Side-chain preferences of a nanobody against a glutamyl- or glutaminyl-tRNA synthetase

A loop leucine near the target's C terminus was the most distinctive residue of the site, surrounded in the starting model by side chains from the nanobody's framework, CDR2 and CDR3. The target was a glutamyl- or glutaminyl-tRNA synthetase, possibly a single domain of it. Every structure and binding outcome described here was computed rather than measured.

Target sequence: MILPIYEVSDLIESLSFANAVFTNEIDEEYLKNTADTVVLITESINDLDKRANNRFRNLSYGVEVQIFYGTNFDKPILDVEIAVARKLESNDWHLSQSKSHINDPKTKQVTKVFYFTKNFLLEE

Starting nanobody: EVQLVESGGGLVQPGRSLTLSCAASGFTVSYEIMGWYRQAPGKQRELVAAILWLAIKQADSVKGRFTISRDNAKNSIYLQMNSLRPEDTALYYCAAINYKTNKFYWGQGTQVTVSS

In silico complex, binder last:
Amino acid sequence: MILPIYEVSDLIESLSFANAVFTNEIDEEYLKNTADTVVLITESINDLDKRANNRFRNLSYGVEVQIFYGTNFDKPILDVEIAVARKLESNDWHLSQSKSHINDPKTKQVTKVFYFTKNFLLEE
Amino acid sequence: EVQLVESGGGLVQPGRSLTLSCAASGFTVSYEIMGWYRQAPGKQRELVAAILWLAIKQADSVKGRFTISRDNAKNSIYLQMNSLRPEDTALYYCAAINYKTNKFYWGQGTQVTVSS
């Protein structure tokens, strides 16, 4: 039995752009490796109460997807991000927020953050 | 074999608190949608609260008064019910929902009666 967050991990791994994909925390040895592209997926609680979910018996399950582009990353990052969004949307993960790119001045890495939600029915 | 056993119901005065417990066996509560539902006489069963990992849904009628929680070590969920009102009188059911098949598993229920 697996949590929905692991579905997101599998979907992102299938796109083959990242050197590693983590859920919840990044392994310590990857924290100092700025050359590799790493994805971190965590459960998000930001969106739980702000929608019409209260009218329907749906549980909204949210994830945050952080992409830390490595300094060696050589693919168009916007094409990668479109592919991520399309892959997750085609598997019933709705994009709720797409943050602006952040440039880390010390590591020279670009970071992208997405928020996705999936709704689960709470009635027969 | 999935089993859900509720406990903690009883007769209480308005304004008091109760804690309901649901012990699960045959599956791990942390990997399923778990919920509390209630049914008053002559009424349809309604959602009270549900939990999946960190995600929580509460019915508007109990928001701020009831809290669902999970204890993975005891393979159990709880419903902390504060500021009880006569309209909270119902048979309270624990449910597990397989989120891939949408199959529901129900406990036998525990009665909560709020009366003077």

Numbering is sequential along each chain, not by an antibody scheme, and all edits are to the binder. Besides that leucine, Leu122, the target offered a hydrophobic patch on its strands (Leu59, Tyr61 and Phe120), an acidic strand residue (Glu43) and a nonpolar N terminus (Met1 to Pro4). Each step was made from the best design so far and compared with it.

Step 1. The CDR2 edits p.Leu52Ile and p.Lys57Leu were predicted to weaken binding greatly. Binder Leu52 had rested against target Pro4 and the hydrophobic patch, while binder Lys57 hydrogen-bonded to the backbone of target Phe56. A leucine side chain cannot make that bond, which may have mattered, but the variant had no reliable pose from which to read new contacts. The starting design was kept.

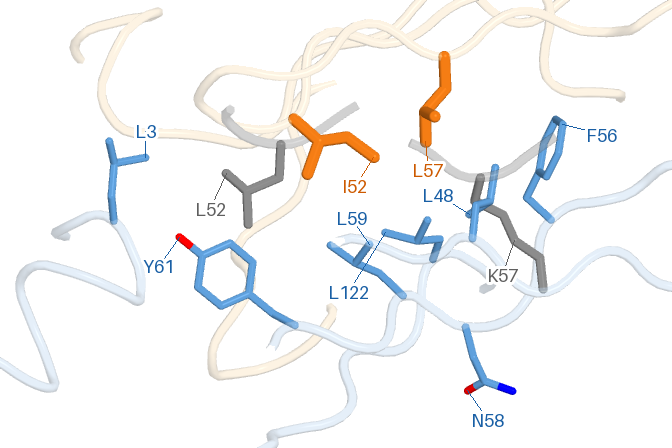
Edits p.Leu52Ile and p.Lys57Leu, with old side chains in gray, new ones in orange and target residues, including Phe56, Leu59 and Tyr61, in blue. These views use one predicted model apiece and draw its polar contacts as dashes; the text follows the consensus of the predictions, so the two can differ.

Step 2. For p.Leu52Ile, p.Trp53Gly and p.Lys57Tyr, the prediction was a steep fall in binding. In CDR2, Trp53 had touched target Leu3 and hydrogen-bonded to target Glu43. Glycine gives up both the ring and its donor and loosens the backbone. This was a plausible cost, although the variant could not be placed confidently and no edit was isolated.

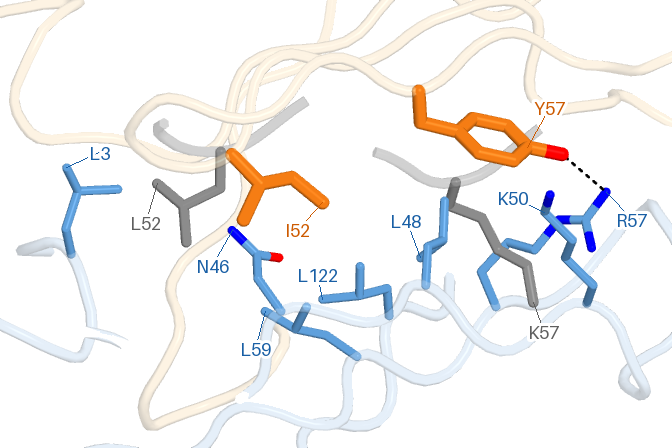
Edits p.Leu52Ile and p.Lys57Tyr with target Leu48, Lys50 and Leu59.

Step 3. With p.Glu32Asp in CDR1 and p.Tyr99Val in CDR3, computed binding came out far weaker. Binder Glu32 had lain against target Met1, while binder Tyr99 hydrogen-bonded to the target's Ile2 backbone and covered its Pro4 and Phe120. The new arrangement was uncertain, but the shorter side chains may have lacked the necessary reach.

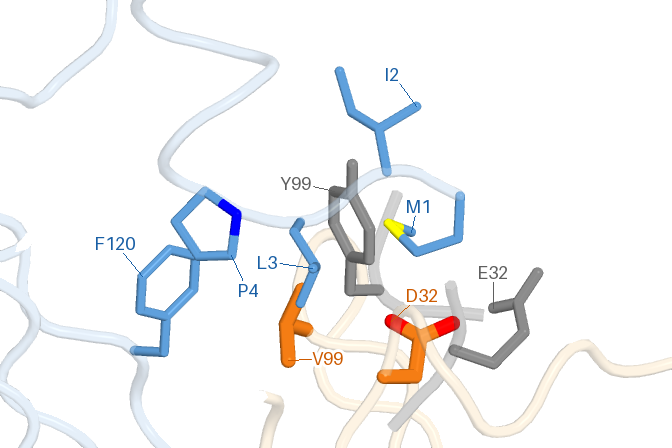
Edits p.Tyr99Val and p.Glu32Asp with target Met1, Ile2, Pro4 and Phe120.

Step 4. Together, p.Ser30Thr, p.Ile33Phe and p.Leu54His were expected to weaken binding severely. In CDR1, Ser30 had only grazed target Leu3, whereas Ile33 sat on target Leu59 and Phe120. In CDR2, Leu54 had met target Glu43 and Ile45. Rigid rings may have fitted these aliphatic positions poorly, though no dependable pose showed this.

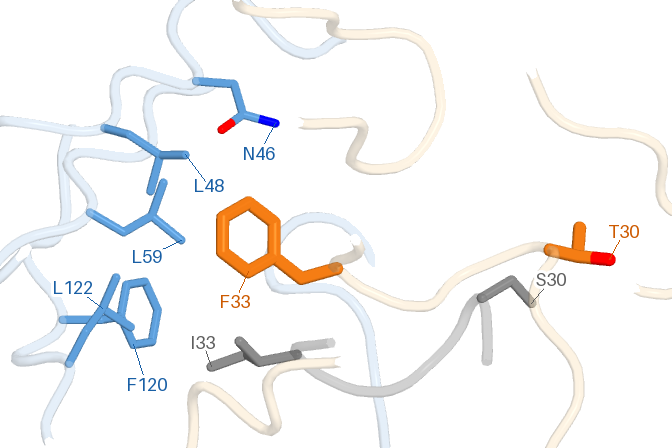
Edits p.Ile33Phe and p.Ser30Thr with target Leu59, Phe120 and Leu122.

Step 5. The forecast for p.Leu54Ile and p.Lys57Asn was sharply reduced binding. The backbone of binder Leu54 had hydrogen-bonded to target Glu43, and binder Lys57 had reached target Phe56 and Leu122. Isoleucine branches close to the backbone and asparagine is shorter than lysine, so either might have disturbed CDR2, whose new contacts were unresolved.

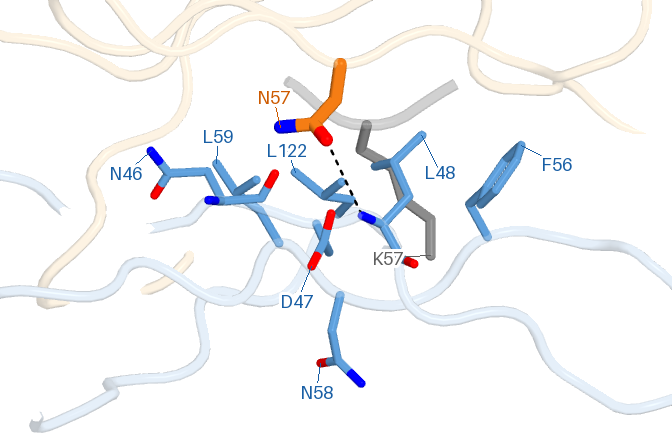
Edit p.Lys57Asn with target Phe56, Asn58 and Leu122.

Step 6. With p.Ile33Thr and p.Phe104Ile, modelled binding was much weaker than for the best design so far. In CDR3, Phe104 had stretched along target Leu122, Glu123 and Glu124. No convincing complex emerged, perhaps because that broad ring was lost while binder position 33 brought a hydroxyl to the hydrophobic patch.

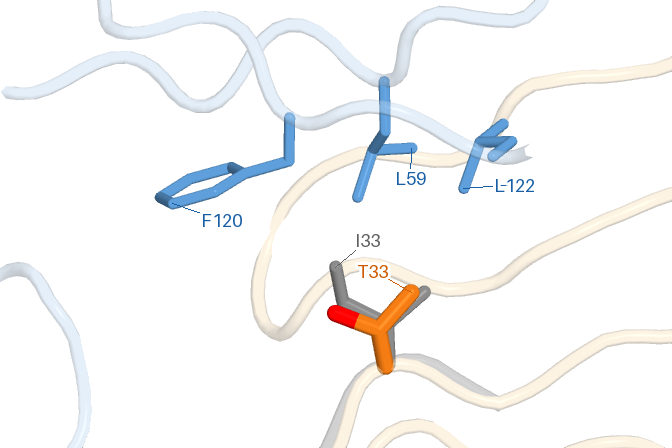
Edit p.Ile33Thr, laid onto the earlier pose, with target Leu59, Phe120 and Leu122.

Step 7. The edits p.Tyr31Leu, p.Ile56Trp and p.Phe104Leu were predicted to impair binding heavily. In CDR1, Tyr31 had covered target Met1 and Leu3, while Ile56 in CDR2 merely brushed target Leu48 and Leu59. Either the loss of aromatic contact at the target's termini or the added CDR2 bulk could have been responsible; the pose was too uncertain to tell.

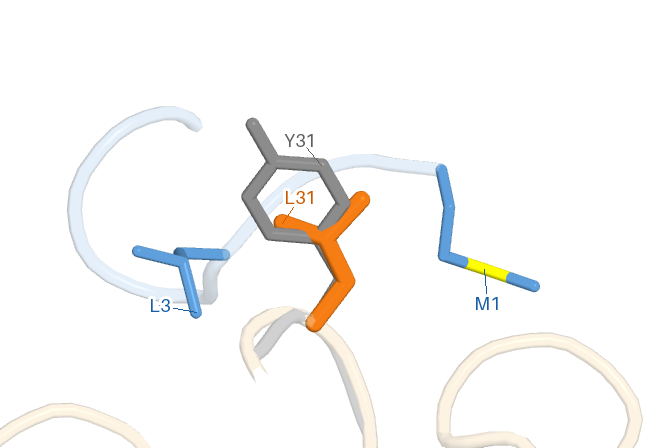
Edit p.Tyr31Leu, laid onto the earlier pose, with target Met1 and Leu3.

Step 8. For p.Tyr99Leu and p.Phe104Lys, the calculation put binding far lower. These CDR3 rings had engaged opposite ends of the target chain, around Pro4 and Leu122 respectively. Lysine might in principle pair with target Glu123 or Glu124, but no trustworthy pose supported this, and charge apparently did not compensate for the lost rings.

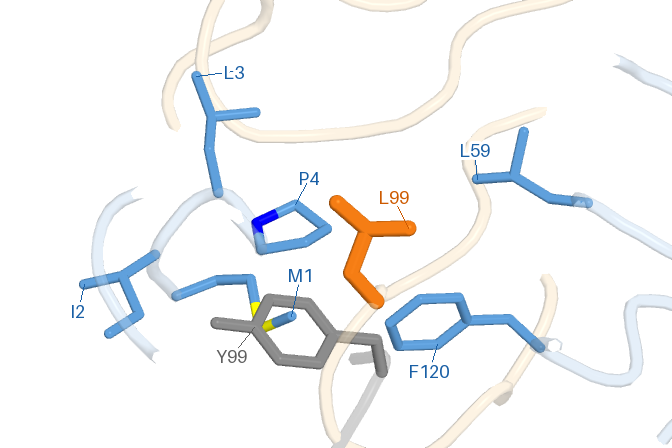
Edit p.Tyr99Leu with target Ile2, Pro4 and Phe120.

Step 9. With p.Ile33Phe, p.Leu52Gly and p.Asn102Phe, predicted binding came out far weaker. Binder Ile33 and Leu52 had shared target Leu59 and Phe120, while Asn102 in CDR3 scarcely reached target Leu121 and Glu123. The new contacts were undefined, but enlarging one side chain over the patch and deleting the other probably spoiled the fit.

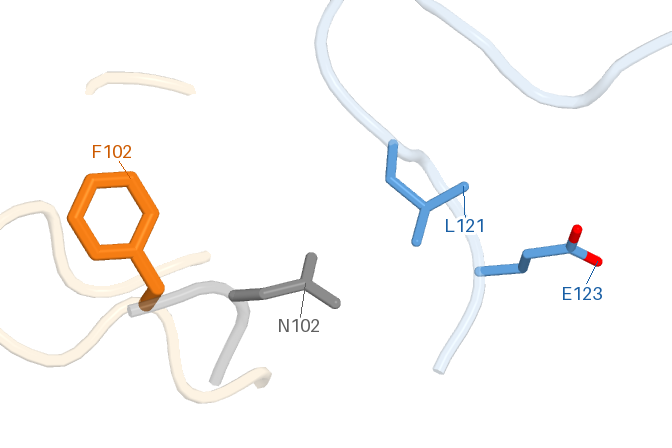
Edit p.Asn102Phe, laid onto the earlier pose, with target Leu121 and Glu123.

Step 10. Combining p.Tyr31Ser, p.Glu32Tyr and p.Ala55Gln was expected to weaken binding greatly. Both CDR1 positions had contacted target Met1, and the small Ala55 of CDR2 had nestled against target Leu59 and Tyr61. Glutamine may have been too large there, or serine too small at position 31; the model settled on no clear arrangement.

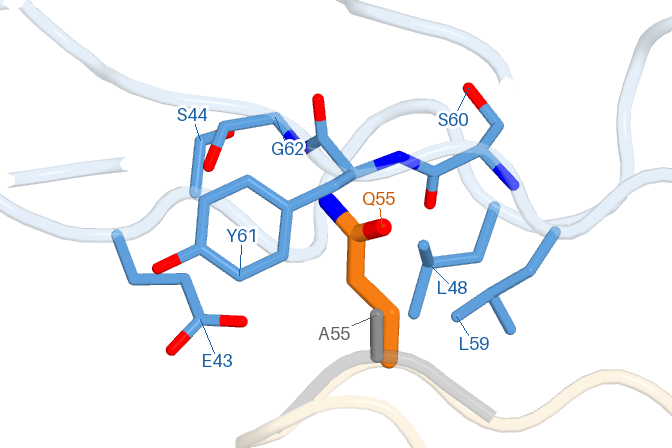
Edit p.Ala55Gln, laid onto the earlier pose, with target Glu43, Leu59 and Tyr61.

Step 11. The prediction for p.Ile33Leu, p.Ala55Arg and p.Lys100Pro was a large drop in binding. Binder Ile33 and Ala55 had both met target Leu59, whereas Lys100 in CDR3 only skimmed target Ile2. Without a secure pose, crowding by arginine remained one possible cause, alongside the reshaped side chain at 33 and proline's constraint on the loop.

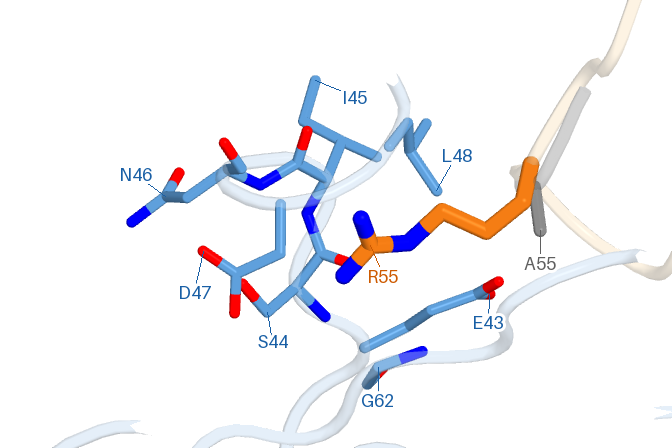
Edit p.Ala55Arg, laid onto the earlier pose, with target Glu43, Asp47 and Leu48.

Step 12. With p.Ile97Arg and p.Asn102Arg in CDR3, computed binding was far weaker than for the best design so far. Binder Ile97 had formed part of the nonpolar surround of target Leu122. Burying a charge there would probably be costly despite the neighbouring target glutamates, although neither arginine could be located reliably.

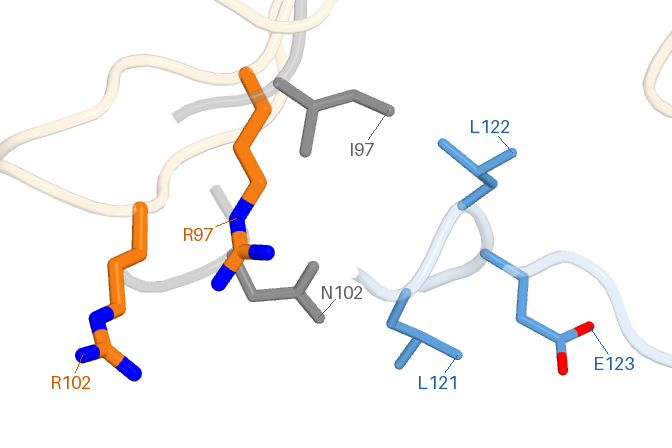
Edits p.Ile97Arg and p.Asn102Arg, laid onto the earlier pose, with target Leu121, Leu122 and Glu123.

Step 13. Pairing p.Leu54Ile with p.Tyr99Val was predicted to reduce binding severely. The original residues had contacted the target around Glu43 and Pro4, respectively, and their replacements yielded no credible pose. Both edits had now accompanied losses with different partners, suggesting, without proving, that β-branched side chains suited these positions poorly.

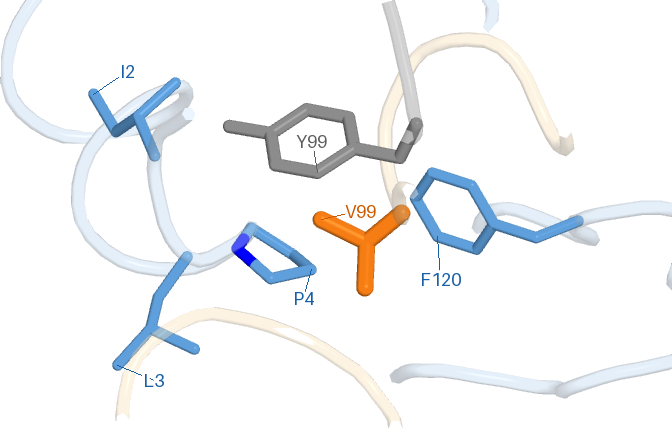
Edit p.Tyr99Val with target Ile2, Leu3, Pro4 and Phe120.

Step 14. For p.Tyr31Val and p.Leu54Arg, predicted binding was down, though less steeply than in earlier steps. Valine offered less surface to target Met1 and Leu3, while arginine replaced a leucine that had lain against target Glu43 and Ile45. A positive charge could suit that neighbourhood, but the doubtful pose left each edit's role unexplained.

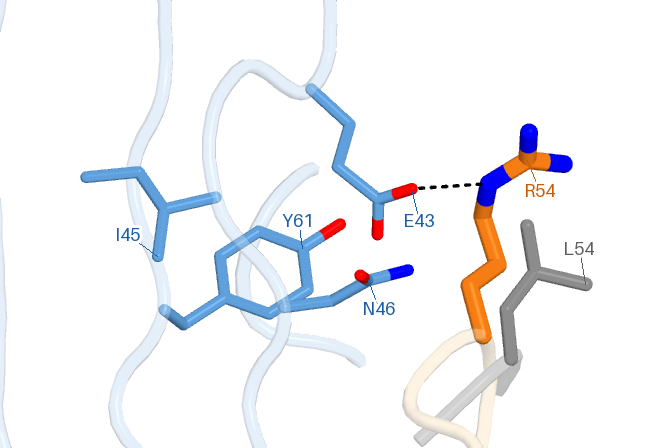
Edit p.Leu54Arg with target Glu43, Ile45, Asn46 and Tyr61.

Step 15. With p.Leu52Trp and p.Asn98Trp, modelled binding came out much weaker. Binder Leu52 had fitted among target Pro4, Leu59, Tyr61 and Phe120, whereas Asn98 in CDR3 made only glancing contact with target Met1. Tryptophan may have overfilled the former site, though its placement was not established.

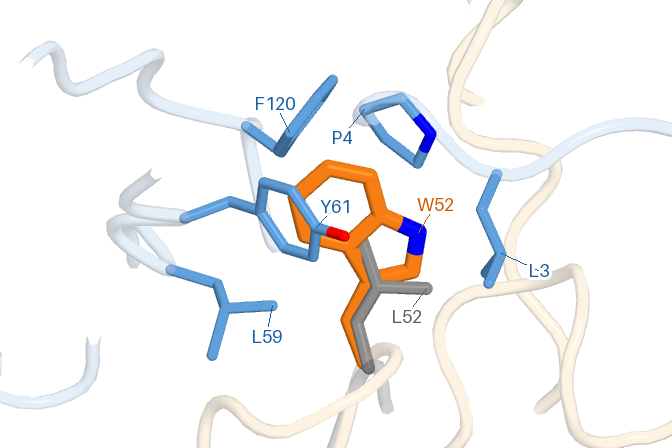
Edit p.Leu52Trp, laid onto the earlier pose, with target Pro4, Leu59, Tyr61 and Phe120.

Step 16. The edits p.Glu32Met, p.Ile97Trp and p.Tyr99Ser were expected to weaken binding sharply. The original residues had touched target Met1, Leu122 and Pro4, respectively. No firm pose was obtained, but tryptophan may have crowded target Leu122 while serine left target Pro4 and Phe120 uncovered. The starting design was still the best so far.

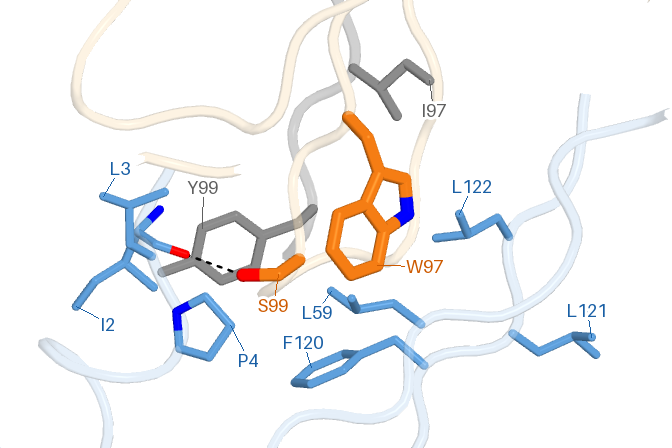
Edits p.Tyr99Ser and p.Ile97Trp with target Pro4, Phe120 and Leu122.

Step 17. For p.Glu32Tyr and p.Gln58Tyr, predicted binding was up, and both edits were carried forward. Binder Tyr32 only grazed target Met1, against which the glutamate had packed, and CDR2 position 58 made no steady target contact before or after. Elsewhere, binder Asn98 and Tyr99 gained contact with target Met1, while binder Leu52 lost target Leu59 and Phe120. The edited residues' own contacts did not explain the gain, which may have come indirectly through loop shape. The tyrosine at 32 had also appeared in step 10, suggesting that its companions caused that loss.

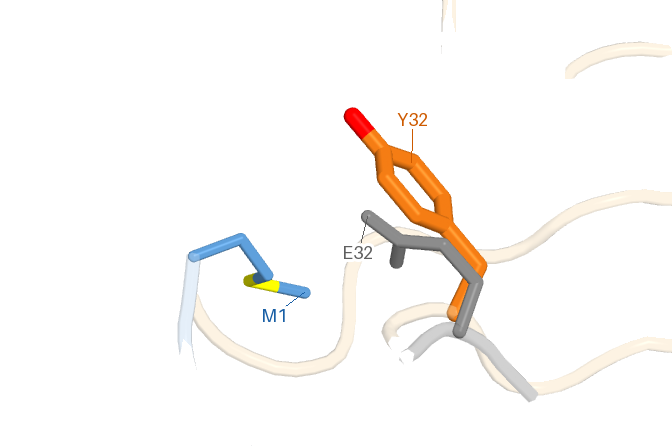
Edit p.Glu32Tyr with target Met1.

Step 18. With p.Leu52Ile, p.Leu54Arg and p.Lys57Tyr, computed binding came out stronger than for the best design so far, and all three were kept. Binder Ile52 retained target Pro4 and Tyr61 and added Leu48 and Phe120. Where leucine had simply leaned on target Glu43, binder Arg54 hydrogen-bonded to it through the backbone and also bonded to target Asn24. Binder Tyr57 exchanged lysine's bonds to the target backbone at Asn53, Phe56 and Asn58 for packing against target Leu48, Lys50 and Leu59. The pose shifted: binder Tyr32, Ile33 and Trp53 gained target Ile2, Leu122 and Ile5, respectively, while binder Tyr31 left target Leu3 and binder Ile33 left the hydrophobic patch. Each edit had earlier appeared in a losing variant, so the benefit probably depended on their combination, the retained binder Trp53 or the tyrosines from step 17.

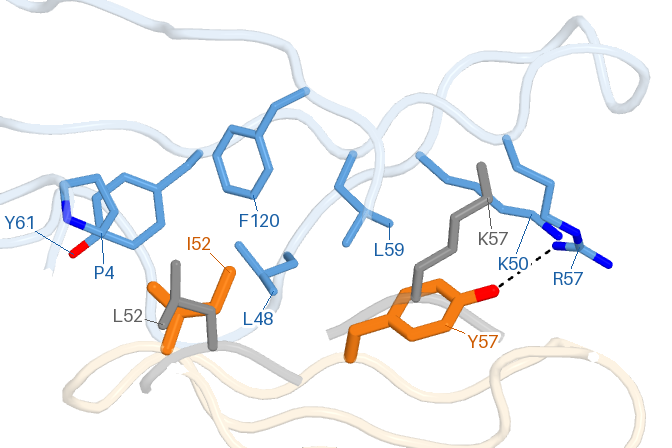
Edits p.Lys57Tyr and p.Leu52Ile with target Pro4, Leu48, Lys50, Leu59 and Tyr61.

The best design overall carried p.Glu32Tyr, p.Leu52Ile, p.Leu54Arg, p.Lys57Tyr and p.Gln58Tyr. It was predicted to bind far better than the starting design, and its interface was modelled with moderate confidence.

Final nanobody: EVQLVESGGGLVQPGRSLTLSCAASGFTVSYYIMGWYRQAPGKQRELVAAIIWRAIYYADSVKGRFTISRDNAKNSIYLQMNSLRPEDTALYYCAAINYKTNKFYWGQGTQVTVSS

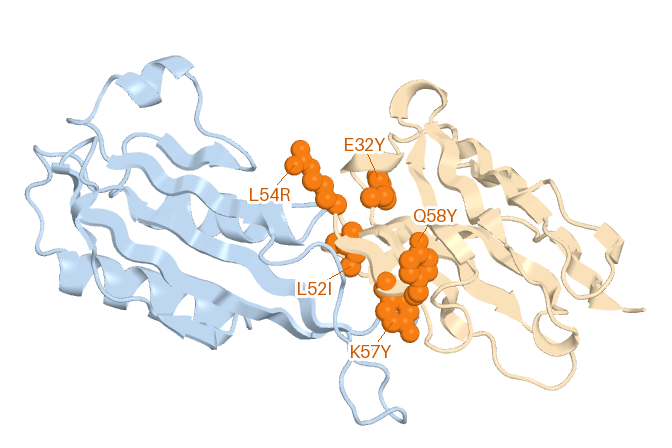
The whole final complex, with the target in pale blue, the binder in pale orange and side chains that differ from the start as orange spheres.

Taken together, the predictions favoured a binder that held both ends of the target chain. At the C terminus, nonpolar binder Ile33, Leu47 and Phe104 surrounded target Leu122, and binder Tyr37 bonded to its backbone. Target Glu124 took a hydrogen bond from framework Trp106 and a salt bridge from framework Arg45. At the N terminus, an aromatic residue able to hydrogen-bond was preferred: binder Tyr99 covered target Ile2 to Pro4 and bonded to target Glu7 and Lys118.

In CDR2, the models favoured a medium aliphatic side chain at 52, tryptophan at 53 against target Leu3 and Ile5, and a small residue at 55 against target Leu48 and Tyr61. Arginine at 54 and tyrosine at 57 were favoured in combination with isoleucine at 52. The loop's backbone bonded to target Glu43, Asn46 and Leu48, and framework Asp60 paired with target Lys50. The predictions argued against removing the rings at binder positions 53, 99 and 104, adding bulk or charge at 55 or 97, and placing glycine or tryptophan at 52. Because every step combined edits, these preferences remained inferences about side chains acting together.